Side-chain choices for a nanobody against a cytoplasmic protein

The site on this target, a cytoplasmic protein or possibly one domain of it, mixes oily side chains with lysines, arginines and other polar groups. A binder has to cover the nonpolar surface while compensating every charge and hydrogen-bonding group that it takes away from water.

Target sequence: MAGYIALLRGINVGKKNRIKMVDLKQLFVNMGFGEVQTYIQSGNVLFKSNEDEEPLRKKIELGFETAFGIEVSVVLRTAEELEWIIQDCPYTKEVVAEADLSSEGESLYVVLLIHAPSQEKIELLDTYTTESDEYRIEGRNVYLLFRHGIRNSRLADNLAKLGVPATVRNWKTINKLGMLAKDI

Starting nanobody (VHH) sequence: EVQLVESGGGVVQPGGSLRLSCAASGFDLKDLGLSWVRQAPGKGPEWVSAISEYGGETYYADSVKGRFTISRDNSKNTLYLQMNSLRPEDTALYYCAKDHEMFPDIGPGISSQGTLVTVSS

However plausible they seem, all structures and binding effects here are computed, not measured. Numbering runs sequentially along each chain and follows no antibody scheme. Each variant is made from the running best and compared with it. Changed residues belong to the binder, and the partners they touch belong to the target.

Problem: Binder Asp105 has no steady contact with the target. What does tyrosine in place of Asp105 do?

Solution: Predicted binding is weaker, and the starting design remains the running best. No reliable bound arrangement emerges, though a rigid aromatic ring may simply fit poorly here.

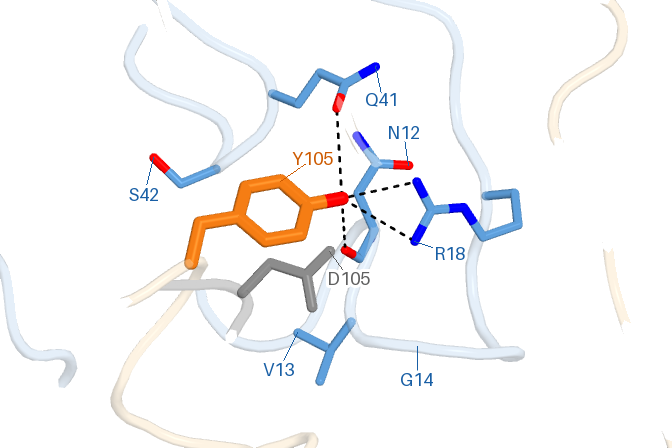
Tyrosine in place of Asp105 near target Asn12, Val13 and Ser42, with the old side chain gray, the new one orange and target residues blue. Here and below, any dashes link polar atoms that lie close in one sampled model; the discussion ignores those that don't recur across predictions.

Problem: Lys98 lies against target Asp157 and forms a salt bridge with it. How does asparagine in place of Lys98 fare?

Solution: The variant ranks far lower and is dropped. Its placement is uncertain, but a short, neutral amide cannot keep the salt bridge, which probably explains the loss.

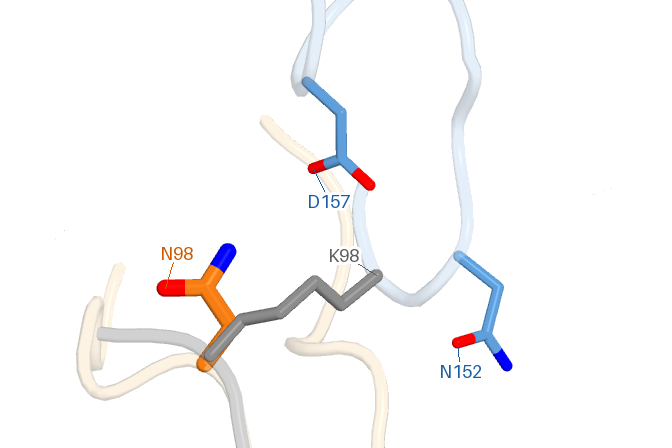
Asparagine in place of Lys98, overlaid on the earlier pose beside target Asn152 and Asp157.

Problem: Tyr59 rests on target Lys16 and hydrogen-bonds to Asn17, while Ile106 touches Ile150. What follows from phenylalanine in place of Tyr59 with leucine in place of Ile106?

Solution: The pair is strongly disfavored by the calculation and yields no dependable complex. Either the missing hydroxyl or leucine's different branching could be responsible.

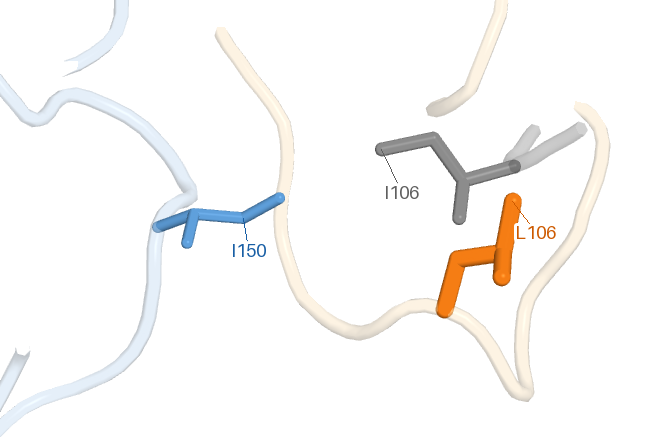
Leucine in place of Ile106, overlaid on the earlier pose beside target Ile150.

Problem: Phe27 leans on target Asp157. What is the effect of leucine in place of Phe27?

Solution: The variant comes out far behind in the prediction, with no trustworthy binding geometry. The flat ring may provide packing, or support for its own loop, that leucine cannot match.

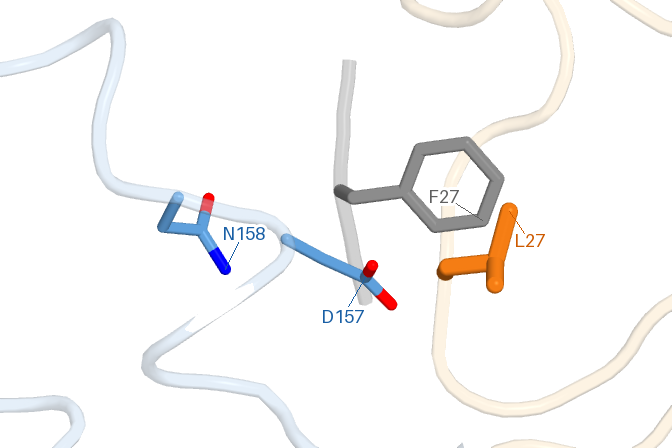
Leucine in place of Phe27, with target Asp157 and Asn158.

Problem: Asp28 forms a salt bridge with target Lys161. Met102 sits against Arg9, Leu159 and Val168, and its backbone hydrogen-bonds to Thr167 and Val168. What about glycine in place of Asp28 with tyrosine in place of Met102?

Solution: The combination is computed to be highly unfavorable, and its contacts cannot be assigned. Glycine removes a charge pair and tyrosine may crowd methionine's space, but their effects cannot be separated.

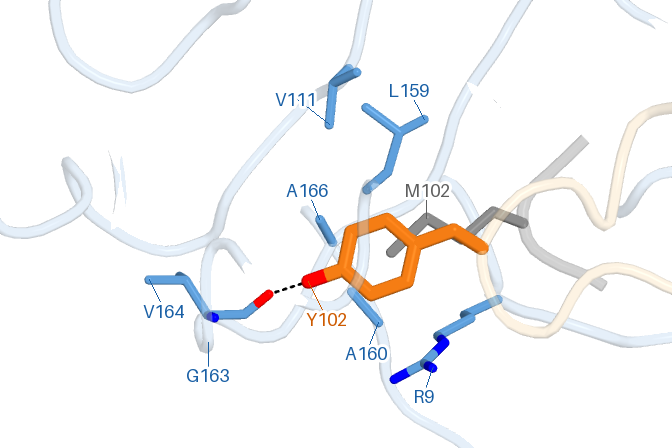
Tyrosine in place of Met102, with target Arg9, Leu159 and Ala160.

Problem: Pro104 only grazes target Val168. How does aspartate in place of Pro104 compare?

Solution: Predicted binding is much weaker, so the starting design still stands. The model settles on no clear complex. Proline may matter because its ring restricts the loop's shape.

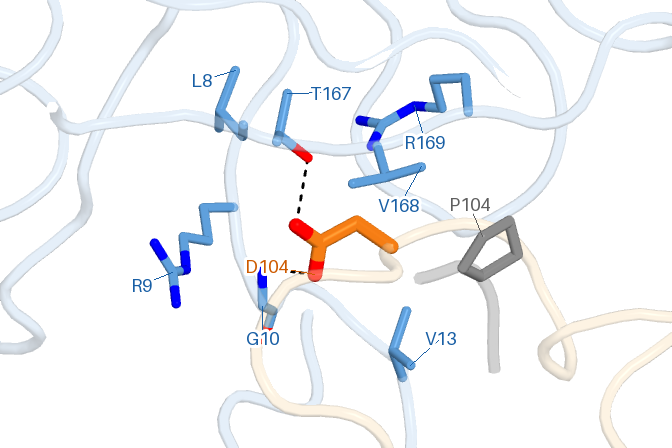
Aspartate in place of Pro104, with target Arg9, Val168 and Arg169.

Problem: Asp105 lacks a steady partner on the target. What happens with glutamate in place of Asp105?

Solution: This variant ranks higher and becomes the running best. Glu105 lies against target Arg169, Asn170 and Thr173, hydrogen-bonding to the last two and to the Asn170 backbone. Since the charge is unchanged, the likely benefit is reach: one extra methylene brings the carboxylate to its partners.

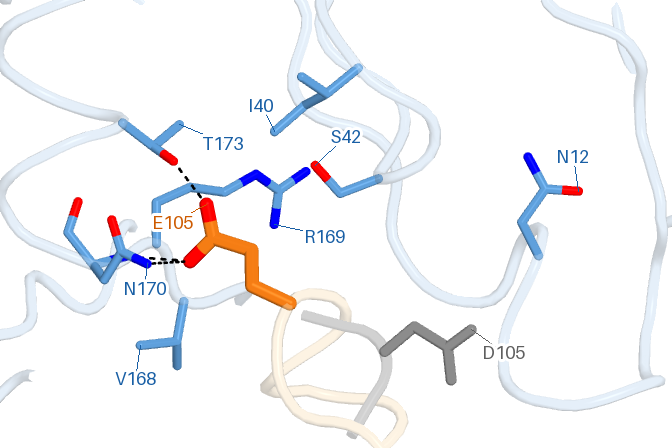
Glutamate in place of Asp105, with target Arg169, Asn170 and Thr173.

Problem: Lys98 now hydrogen-bonds to the backbone of target Arg151 as well as pairing with Asp157. What does glutamate in place of Lys98 do?

Solution: The calculation strongly disfavors it, and it is set aside. No secure placement is found, but an acid facing Asp157 would plausibly turn attraction into repulsion.

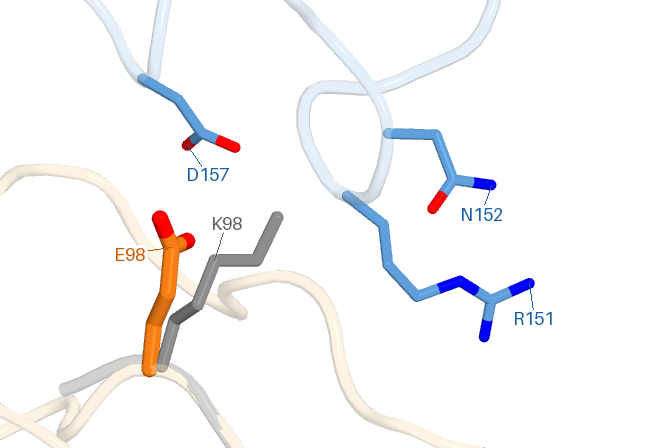
Glutamate in place of Lys98, overlaid on the earlier pose beside target Arg151, Asn152 and Asp157.

Problem: Tyr59 touches target Lys16, while Glu105 touches Arg169 and bonds to Asn170 and Thr173. How does leucine in place of Tyr59 with methionine in place of Glu105 fare?

Solution: The variant ranks far lower and gives no reliable structure. Losing the ring at 59, the polar tip at 105, or both could account for this.

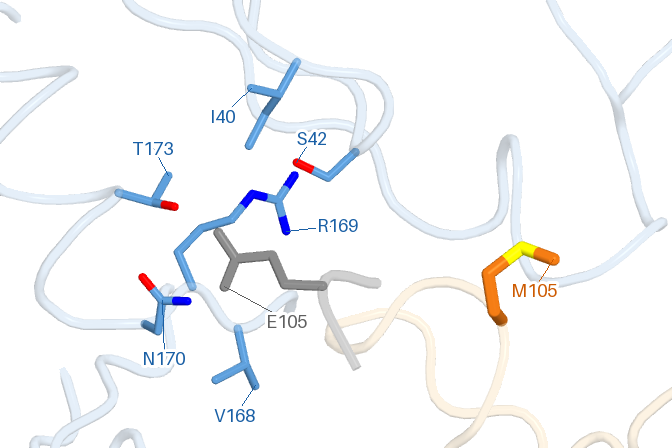
Methionine in place of Glu105, overlaid on the earlier pose beside target Arg169, Asn170 and Thr173.

Problem: Neither Tyr54 nor Gly109 contacts the target consistently. What results from asparagine in place of Tyr54 with glutamine in place of Gly109?

Solution: The pair comes out ahead in the prediction, and both changes are carried forward. Asn54 has no steady partner, and Gln109 just brushes target Arg151. Elsewhere, binder Tyr59 regains its hydrogen bond to Asn17, and binder Phe103 loses contact with Leu144. These shifts do not clearly explain the gain, and neither change can take sole credit.

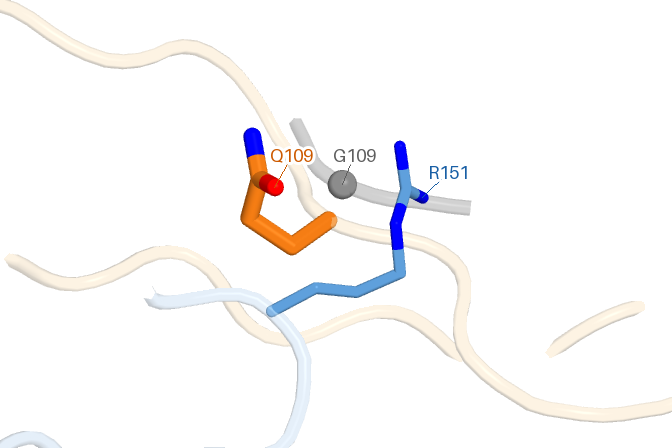
Glutamine in place of Gly109, with target Arg151.

Problem: Glu105 meets target Arg169 and hydrogen-bonds to Asn170 and Thr173. What is the effect of glutamine in place of Glu105?

Solution: Predicted binding is about the same, and the running best keeps glutamate. Gln105 still touches Arg169 and bonds to Thr173 and the Asn170 backbone, though not the Asn170 side chain. Binder Phe103 gains contact with Ile150, while binder Ser111 loses a hydrogen bond to Asn152. Length and hydrogen bonding seem to matter more than charge at 105.

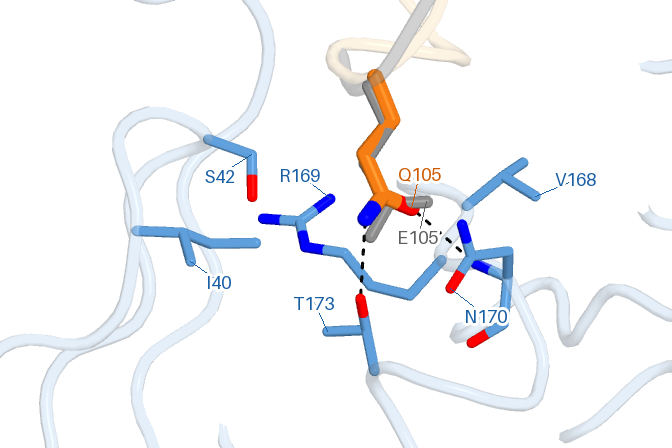
Glutamine in place of Glu105, with target Arg169, Asn170 and Thr173.

Problem: Met102 nestles among target Arg9, Leu159, Thr167 and Val168, pairing backbone to backbone with Val168. What about threonine in place of Met102?

Solution: The change is computed to be very unfavorable and is not kept. The bound geometry is unresolved, but short, branched threonine probably cannot fill the space that flexible methionine occupies.

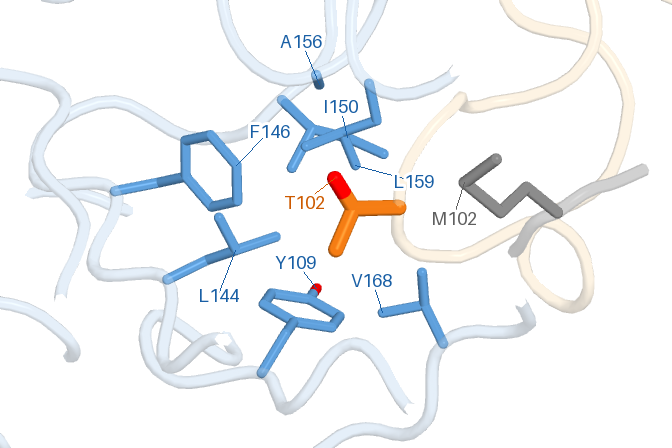
Threonine in place of Met102, overlaid on the earlier pose near target Ala156, Leu159 and Val168.

Problem: Asp31 touches target Ala160 and pairs with Lys161, while Ile106 rests on Ile150. How does glutamate in place of Asp31 with valine in place of Ile106 compare?

Solution: The variant ranks about level, and neither change is adopted. Glu31 keeps both interactions and adds packing against Lys161. Val106 still meets Ile150, which binder Phe103 also reaches. These conservative replacements appear to do much the same jobs.

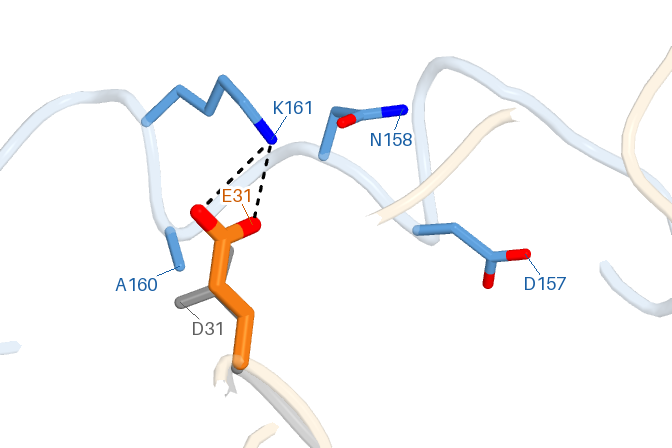
Glutamate in place of Asp31, with target Ala160 and Lys161.

Problem: In the running best, Pro104 sits against target Ser42. What does histidine in place of Pro104 do?

Solution: It comes out far behind in the prediction, so proline stays. His104 touches target Arg9, Gly10, Val13, Ser42 and Arg169 and bonds to the Gly10 backbone, while binder Phe103 adds contacts with Leu144 and Ile150. However, binder Glu105 and Ser111 lose hydrogen bonds to Asn170 and Asn152, respectively. The added contact apparently cannot make up for those bonds or for proline's rigidity.

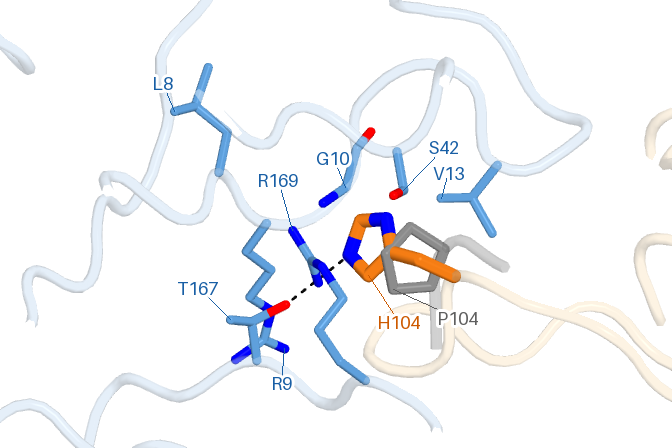
Histidine in place of Pro104, with target Arg9, Gly10, Val13 and Ser42.

Problem: Glu105 lies along target Arg169, bonded to Asn170 and Thr173. What happens with phenylalanine in place of Glu105?

Solution: Predicted binding is far weaker, with no convincing complex, and glutamate stays. Phenylalanine's side chain cannot make those hydrogen bonds, and the earlier tyrosine result also suggests that rings fit badly here.

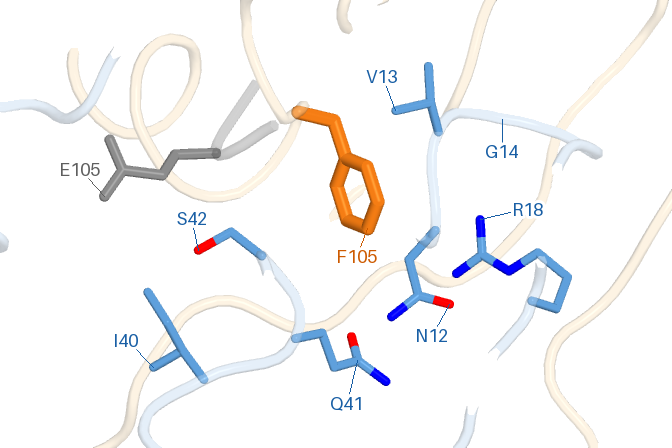
Phenylalanine in place of Glu105, with target Asn12, Ile40 and Ser42.

Problem: Ile106 makes a nonpolar contact with target Ile150. How does asparagine in place of Ile106 fare?

Solution: The change is favored by the calculation and joins the running best. Asn106 still touches Ile150. Binder Phe103 gains contacts with Phe146 and Ile150, and binder Gln109 also reaches Ile150, while binder His100 stops packing against Asp157. Asparagine may let its neighbors settle closer to the target, although its own contact does not explain the gain.

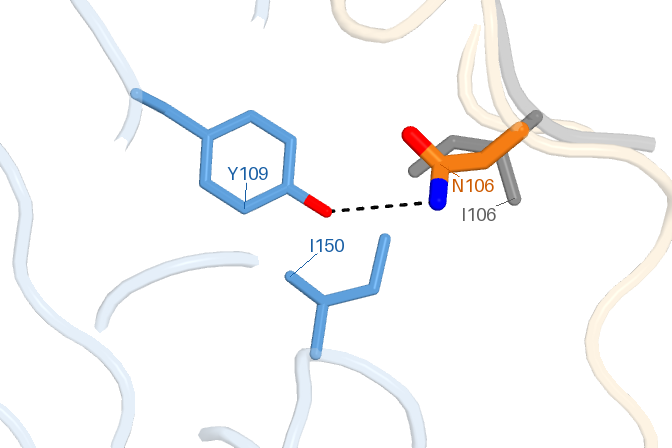
Asparagine in place of Ile106, with target Tyr109 and Ile150.

The best design overall carries Asn54, Glu105, Asn106 and Gln109. It ranks far higher than the start, and its interface is predicted with confidence.

Final sequence: EVQLVESGGGVVQPGGSLRLSCAASGFDLKDLGLSWVRQAPGKGPEWVSAISENGGETYYADSVKGRFTISRDNSKNTLYLQMNSLRPEDTALYYCAKDHEMFPENGPQISSQGTLVTVSS

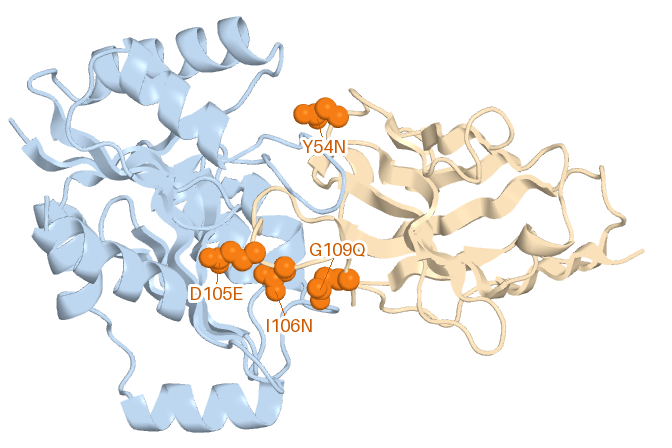
The whole final complex, with the target pale blue, the binder pale orange and side chains that differ from the start as orange spheres.

The predictions favor a binder with a nonpolar center. Its Met102 lies against target Arg9, Leu159 and Val168, and its Phe103 against target Tyr109, Phe146, Ile150, Ala156, Leu159 and Val168. Beside them, the preferred residues are proline at 104, glutamate or glutamine at 105 to reach target Asn170 and Thr173, and asparagine at 106. Asn54 and Gln109 are supported only as a pair.

Around this center, the favored design matches charges. Binder Lys98 meets target Asp157, acids at 28 and 31 meet Lys161, Glu53 meets Arg9, and Asp99 and Glu101 meet Lys16. It also keeps the rings of Phe27 and Tyr59, although Tyr59 is never changed alone. The predictions argue against removing or reversing the charge at 98, and against leucine at 27, threonine at 102, aspartate or histidine at 104, and an aromatic ring at 105.